User: A phenylalanine in a surface loop, with an isoleucine before it and a glutamate after it, gives this site its character: a greasy patch with acidic neighbours. The target is molybdopterin-synthase adenylyltransferase from Burkholderiales, and the binder is a nanobody, numbered sequentially along the chain.
Target sequence: MKDLEHEASGNVFPGDLRERVSRQMILRELGEKGQAAISSAHFLVIGAGGLGSPAILYLAAAGAGTITVVDADTVSVSNLSRQILHTTSTVNVNKAKSAAIAVERLNPHCRIIPVPEFADAVKLKALVKNVDVILDCTDNLATRIAVSRAAHDAGKPLVFASAVRFSGQLTVFDPSVPESPCFECIFEEDDPGNDVKAAAVGVFSSVTGIVGTLQATEALKIAAGIGSTLCGRMLFIDALNMQFDTIKVKRRKRCPVCGERH
Starting nanobody: DVQLVESGGGLVQPGGSLRLSCAASESIESIAFLAWYRQGPGEQRELVAVIAQDLMKIYADSVKGRFTISRDNAKNMVYLLMSNLRPEDTAVYYCNRLNREPWGQGTQVTVSS

Backbone model:
């Protein structure tokens, strides 16, 4: 006998997914529609380190449909104080593969695609084509420039952040917004200060947790089409003194990436 | 409370240069963000530049390429090097911990032909 369940197959949230996301789905601003958007979205996360760890975990926990994670590094013991994707059992495993292990354990409904490679311009151009939101969780200027250019050229929203010592910075670059700045509108290309790594100057471990979680929050809002993003504003976090400020940031008319529009 | 005292303003012709200084009463090494603001006649105070503890720098579009912010943690100083000055740069310039009370007296920059 053939099943008569064809007409009843309107379940948008298979298995236990509805229960998993129920606490956020009851939020009026999100609802079933917003949660369904998150559950069908594809997030690209560049970097599975201090920022990437909380970002990937909260995307997965929130019911993200697909996460692609790009990282060429392997897990070391020195990472474990802040890179909560990784554990003692994954030391010497590639960080993108270690992220996949963590996500599969956390939420088996989330499809995780590890890319154990360096995020150069060619790779990024291919990766950004089929994603909805990009998170830059990297710590170096060359990669940030490459990610920003790829996201802009593909017309994809980009959630940028950085964290060192007790401070963090966060914004959204959205090429679909005509007045949105890009990374190079705000930061100078040849500025040595924009290439400072947390490993060189240190970072308070939970600060990457705060900042990476905020990256996930912005990415989820973009995917769900809810609230307002940081596009056109930069969030500054001073975690030592618990001060949070936003400033307005504008598109630069002579920007080499998002340039003059006629 | 860290006190920030601005100096180095003055009268300059269009195309000229000035270097503003900001002396801190205490160590700035642990201060995450330091900034220059300006307020023209009848205008709201606007952000000019920010420098982070990791030396990341952000500039208002109107000054990018002409102004350079820097910080010297050893001397407890913040600087704003202004070049190619224009009449619209005329303002009182303030140094601040990113929009925090109290504000200093500021330093007047006047660009006129």
How does the starting design meet that patch?

Expert: The phenylalanine is the target's Phe187. All structures and effects on binding here are computed, not measured, and may be wrong. In the model, the binder's Met56 and Ile58, both in CDR2, lie against Phe187, and Ile58 also reaches the target's Ile186 and Phe236. Around this greasy centre, binder Lys57 forms a salt bridge with target Asp191. In CDR3, binder Arg100 forms one with target Asp245 and hydrogen-bonds to Gln243. This design is the first baseline.

User: Take a candidate with three CDR2 mutations: Q53F, I58Q and Y59F. What happens?

Expert: It is predicted to bind far worse, so the baseline stays as it is. Before the change, Gln53 rests against target Arg165, Ile58 fills the space by Ile186, Phe187 and Phe236, and Tyr59 only grazes Ile186 and Glu188. The new model is too uncertain to read contacts from. A plausible factor is I58Q, which puts a polar side chain among greasy ones, but the three mutations are not separated.

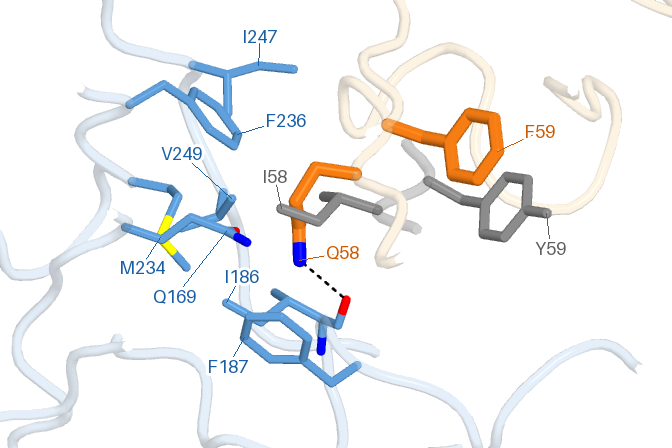
Close-up of I58Q and Y59F near target residues Ile186, Phe187 and Phe236, with the old side chains in gray, the new ones in orange and the target's residues in blue. Here and below, any dashes link polar atoms that lie close in one sampled model; a bond that most other predictions lack is treated as absent in the text.

User: Next, M56L in CDR2 together with N99L in CDR3. Does the pair help or hurt?

Expert: By the score the pair is superior, and both mutations join the baseline. Met56 touches target Phe160, Gln169, Phe187 and Asn194, whereas Leu56 keeps only Phe187. Residue 99 has no lasting target contact before or after. The gains are elsewhere: binder Gln53 now hydrogen-bonds to Ser167, Lys57 lies along Glu188, and the backbones of Tyr59 and target Ile186 hydrogen-bond. Perhaps the more compact leucine lets its neighbours settle better, though N99L could share the credit.

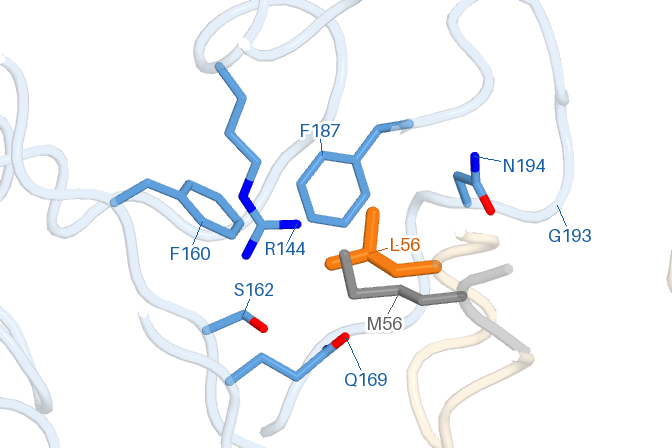
Close-up of M56L, with target residues Phe160, Gln169, Phe187 and Asn194 among those drawn.

User: With Leu56 in place, how about L56Y, alongside R97K in CDR3?

Expert: Binding is predicted to be greatly impaired, and neither mutation is kept. The contact list alone would mislead here. Tyr56 touches far more of the target than Leu56 does, including Arg144, Phe160, Gln169, Phe187 and Asn194, with hydrogen bonds to Arg144 and to the backbone of Asn194. Meanwhile Gln53 loses its hydrogen bond to Ser167, and Lys57 and Tyr59 lose contacts with Glu188. The likely problem is size, with the bulky ring disturbing its neighbours. Position 97 makes at most a glancing contact with Asn241, so the role of R97K is unclear.

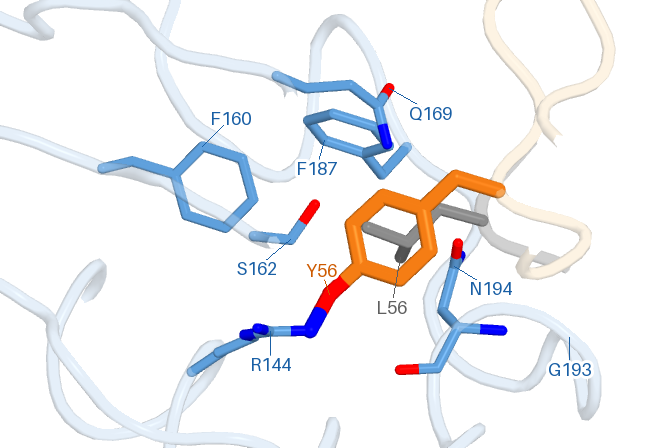
Close-up of L56Y, with target residues Arg144, Phe160, Phe187 and Asn194 among those drawn.

User: Now a candidate with D54S and L56V in CDR2 and R100Y in CDR3. What does the prediction say?

Expert: It is far inferior by the score, and the baseline does not move. In that baseline, Asp54 hydrogen-bonds to target Ser162 and touches Val164, Leu56 meets Phe187, and Arg100 pairs with Asp245 and Gln243. The new pose is too unsure to show what replaces these contacts. R100Y does remove a positive charge that faces the acidic Asp245, which may contribute, but the trial cannot apportion the loss.

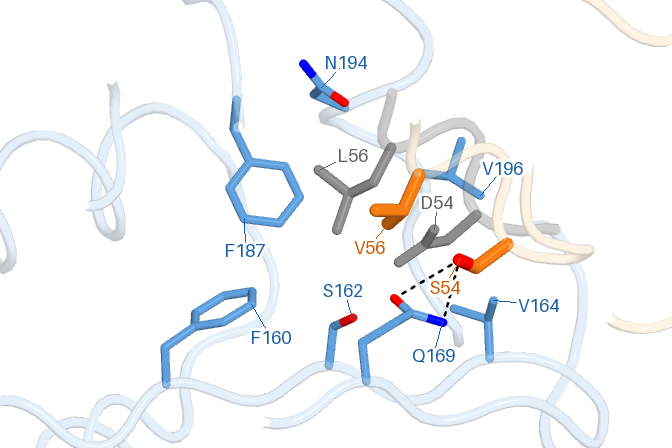
Close-up of L56V and D54S, with target residues Ser162, Val164 and Phe187 among those drawn.

User: Staying in CDR2, what do A52G and D54H do together?

Expert: They are predicted to improve binding, so Gly52 and His54 enter the baseline. Ala52 only brushes target Gln169, and Gly52 has no lasting contact. His54 gives up the hydrogen bond to Ser162 and leans on Val196 and Val201 instead. Next to it, binder Leu55 gains contacts with Ser162, Ala163 and Val164. There are costs: Phe33 leaves Gln169, Gln53 loses Ser167, and Lys57 leaves Glu188. The added greasy contact around Leu55 may outweigh them, but which mutation brings it about is unknown.

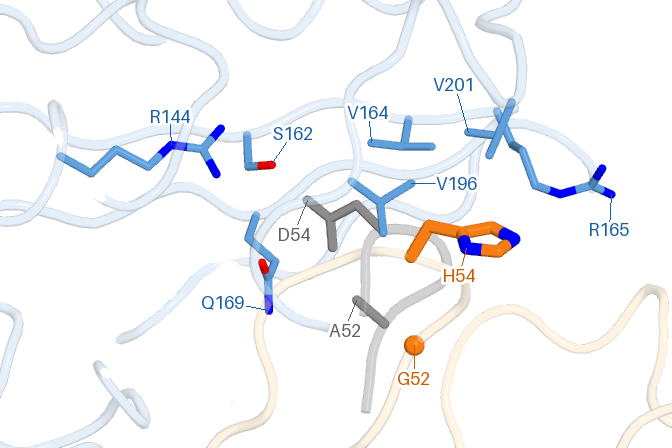
Close-up of D54H and A52G, with target residues Ser162, Val164, Gln169, Val196 and Val201 among those drawn.

User: Then E29I in CDR1, with G52A returning residue 52 to alanine?

Expert: This candidate is predicted to bind far worse, so the baseline keeps Glu29 and Gly52. Residue 29 only skims target Arg165, whether it is glutamate or isoleucine, and Ala52 again just brushes Gln169. His54 loses Val201, and Leu55 loses Ala163 and Ser167, yet Phe33 and Leu56 both gain Gln169. Such a mixed exchange does not explain so large a drop.

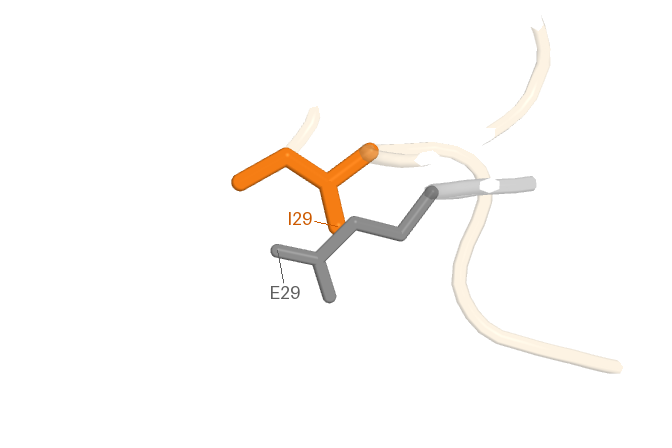
Close-up of E29I, where no target residue is close enough to be drawn.

User: What about A32S in CDR1 with L55G in CDR2?

Expert: By the score it is much inferior, and both mutations are dropped. Leu55 lies against a stretch of target residues: Ser162, Ala163, Val164, Ser167, Gly168 and Gln169. Gly55 merely grazes Gly193 and Asn194. Ser32, by contrast, keeps Ala32's contact with Asp238 and adds a hydrogen bond to it. The likelier cause is therefore the loss of leucine's greasy side chain, though the mutations were not tried apart.

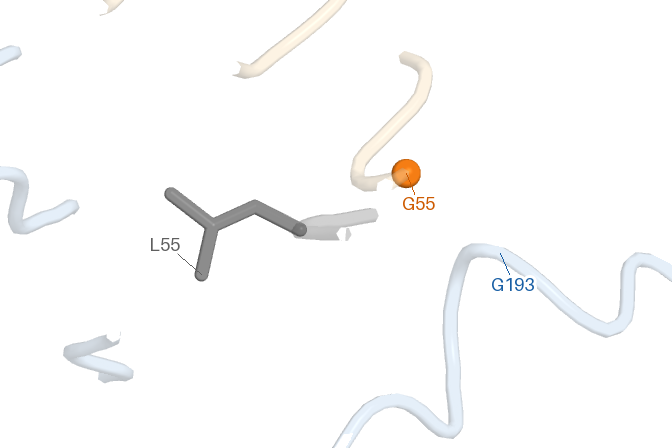
Close-up of L55G, with the old binder laid onto the new pose and target residue Gly193 drawn.

User: Now E29I again, this time with H54D and I58M. Where does that land?

Expert: It is predicted to bind better, and all three mutations are carried forward. Asp54 returns, hydrogen-bonding to target Ser162 and Gln169 and touching Val164. Met58 keeps Phe187, Met234 and Phe236 and adds Ile186 and Val249. Leu55 gives up Ser162, Ala163 and Val164, while Gln53 regains its hydrogen bond to Ser167. A long, flexible, greasy methionine plausibly suits this patch, but H54D may matter as much. Ile29 still only skims Arg165, so its share is unclear.

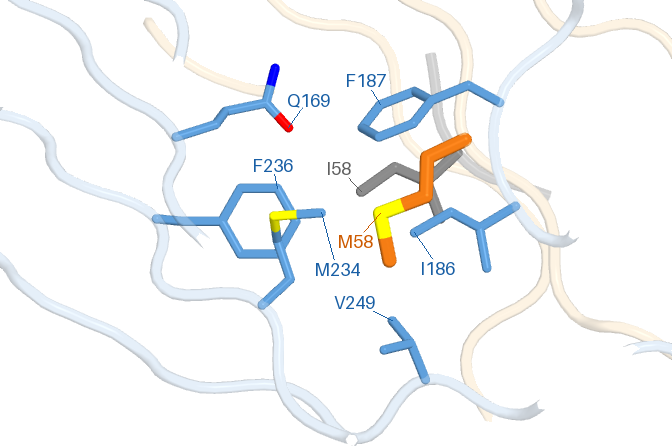
Close-up of I58M, with target residues Ile186, Phe187, Met234, Phe236 and Val249 among those drawn.

User: Against this baseline, try L56M, which restores methionine at 56, plus Y59S.

Expert: The pair is predicted to impair binding, so Leu56 and Tyr59 stay. Met56 again touches more of the target than leucine does: Phe160, Phe183, Phe187 and Asn194. Ser59 keeps the hydrogen bond to Glu188 but loses the backbone one with Ile186. Around them, Met58 loses Val249, Lys64 loses Phe187 and Leu99 loses Ile247. These scattered losses may outweigh Met56's extra reach, and the two mutations cannot be told apart.

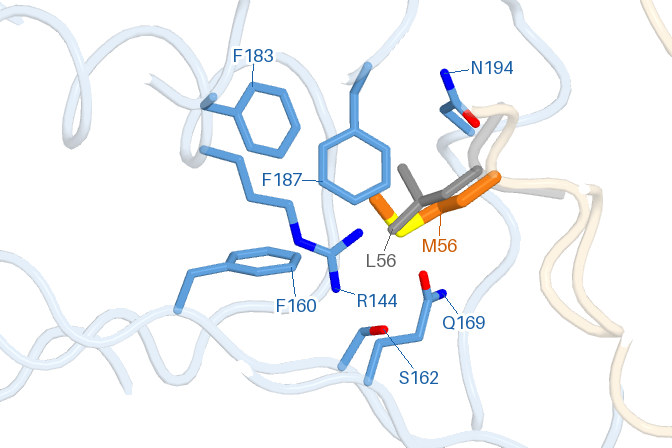
Close-up of L56M, with target residues Phe160, Phe183, Phe187 and Asn194 among those drawn.

User: And Q53A with D54V?

Expert: It comes out inferior by the score, and the baseline is unchanged. Gln53 rests against target Arg165 and hydrogen-bonds to Ser167, whereas Ala53 scarcely meets Arg165. Val54 keeps Val164 and gains Val196 and Val201, but cannot replace Asp54's hydrogen bonds to Ser162 and Gln169. The likely reason is that lost polar pairing, which is shared between the two positions.

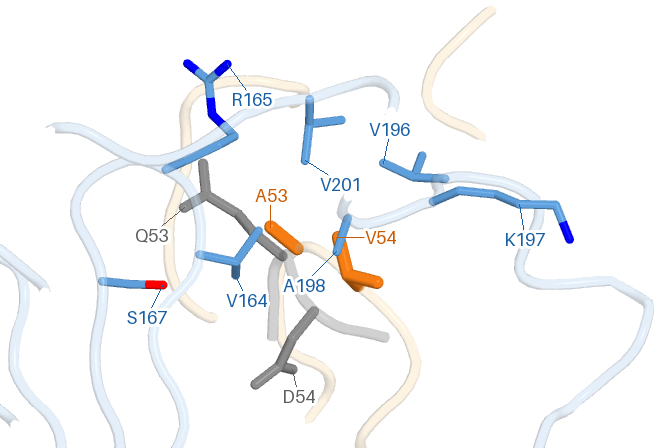
Close-up of D54V and Q53A, with target residues Val164, Arg165, Ser167, Val196 and Val201 among those drawn.

User: Glu188 is acidic, so consider Y59K, combined with R100N in CDR3.

Expert: Even so, this candidate is predicted to bind worse and is not adopted. Lys59 does form a salt bridge with target Glu188 and keeps the backbone hydrogen bond with Ile186. Asn100, however, has no lasting contact, where Arg100 hydrogen-bonds to Gln243. Gln53 also loses Ser167, and Asp54 trades Ser162 for a salt bridge with Arg165. Asparagine's shorter side chain may be why Gln243 is lost, but this pair alone cannot show which mutation does the harm.

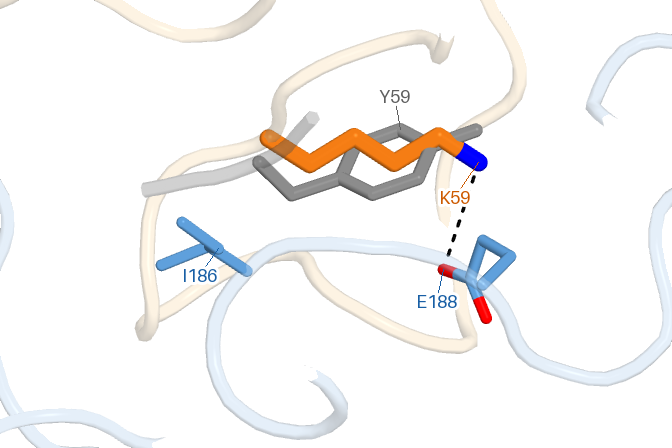
Close-up of Y59K with target residues Ile186 and Glu188.

User: What if I29Y in CDR1 is paired with R97W in CDR3?

Expert: Binding is predicted to be impaired, so Ile29 and Arg97 remain. Tyr29 does better than isoleucine on paper, lying against target Arg165 instead of skimming it. Trp97 has no lasting contact, while Arg97 had only a glancing one with Asn241. The contacts do not account for the result.

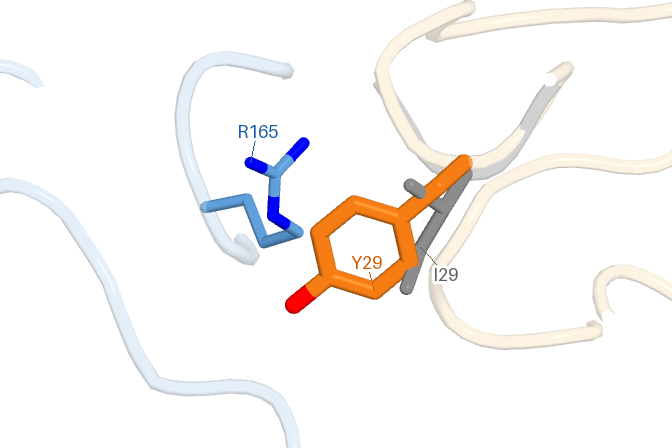
Close-up of I29Y with target residue Arg165.

User: Next, L55M with Y59G, which strips residue 59 of its side chain.

Expert: The score barely separates this candidate from the baseline, which is kept. Leu55 now sits against target Asn194 and Val196, while Met55 only grazes Asn194. Gly59 loses Tyr59's contacts with Glu188 but retains the backbone hydrogen bond with Ile186. Keeping that bond may soften the loss of the tyrosine side chain, although one mutation could also be masking the other.

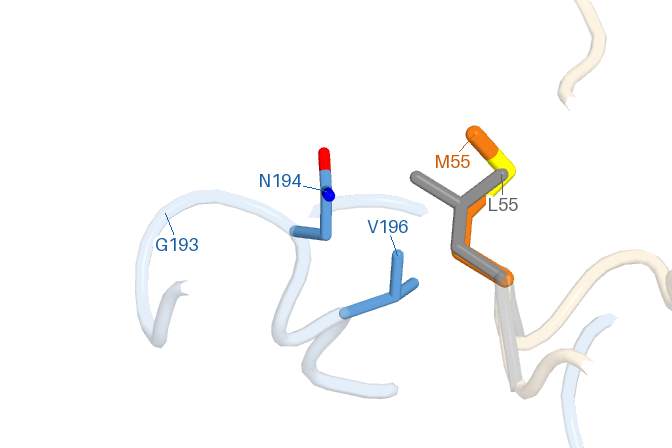
Close-up of L55M with target residues Gly193, Asn194 and Val196.

User: Consider A32H and F33L in CDR1 with L55S in CDR2.

Expert: It is predicted to bind far worse, and none of the three is kept. In the baseline, Ala32 touches target Asp238, Phe33 rests on Ser167, Gln169 and Phe236, and Leu55 meets Asn194 and Val196. The new pose is not trustworthy enough to compare. F33L removes an aromatic ring beside Phe236 and L55S swaps a greasy side chain for a polar one, so either could contribute.

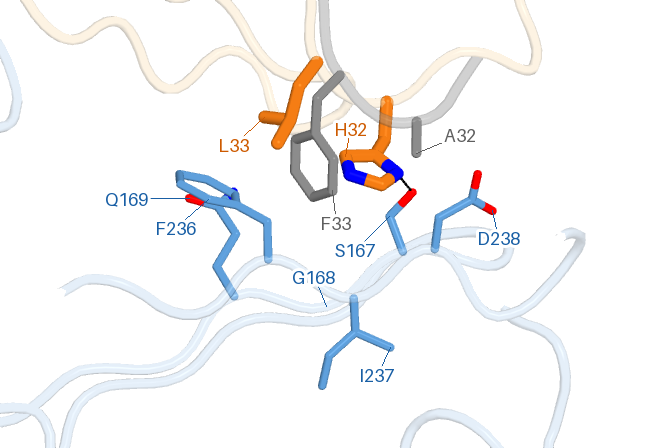
Close-up of F33L and A32H, with target residues Ser167, Gln169, Phe236 and Asp238 among those drawn.

User: Finally, R100N with a different partner, S30G in CDR1?

Expert: This candidate is inferior by the score, and the baseline stands. Residue 30 skims target Arg165 as either serine or glycine. Asn100 again loses the hydrogen bond and contact with Gln243, and Lys57 leaves Glu188. R100N has now fallen short with two different partners, which strengthens the inference that arginine's longer, charged side chain is useful here, without proving it.

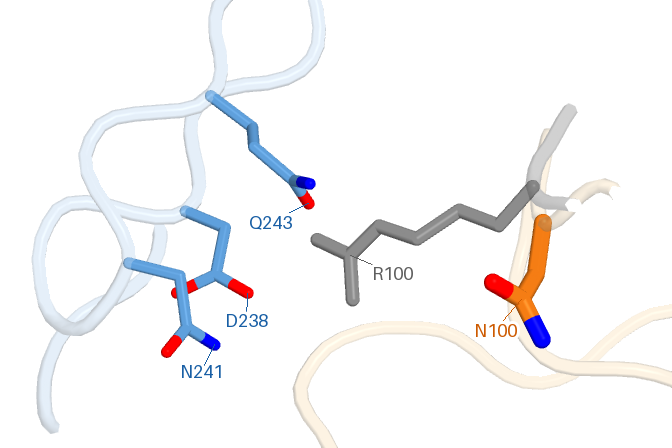
Close-up of R100N with target residues Asp238, Asn241 and Gln243.

User: Which design is best overall, then?

Expert: It is the baseline reached with E29I, H54D and I58M, which no later candidate displaces. Compared with the start it carries E29I, A52G, M56L, I58M and N99L, and it is predicted to bind far better.
Final nanobody: DVQLVESGGGLVQPGGSLRLSCAASESIISIAFLAWYRQGPGEQRELVAVIGQDLLKMYADSVKGRFTISRDNAKNMVYLLMSNLRPEDTAVYYCNRLLREPWGQGTQVTVSS

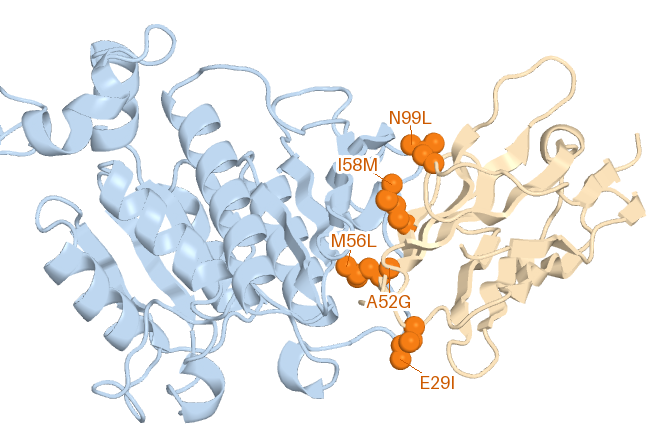
The whole final complex, with the target in pale blue, the binder in pale orange and the side chains that differ from the start as orange spheres.

User: What does this target want from a binder?

Expert: The predictions favor a greasy CDR2 centre framed by polar and charged contacts. For Phe187 and its neighbours, they favor leucine at 56 over methionine, tyrosine or valine, and a greasy residue at 58, where methionine is in the best design and glutamine appears in a much weaker one. Position 55 also seems to want a greasy side chain: glycine and serine both came with large losses, while methionine made little difference.

Around that centre, Gln53 and Asp54 supply hydrogen bonds to Ser167, Ser162 and Gln169. Histidine at 54 worked in an earlier baseline, so aspartate is favored there but not the only option. Arg100 is worth keeping for Gln243, as is Phe33 for Phe236. Lys57 and Lys64 suit the acidic Asp191 and Glu189, though neither was varied. At 59, the backbone hydrogen bond with Ile186 may matter more than the side chain.

What to avoid is a polar residue at 58, a bulky ring at 56, a shortened side chain at 55 or 100, and trust in contact counts alone. Most mutations were tried in groups, so these remain leanings, and the roles of positions 29, 30, 52, 97 and 99 stay open.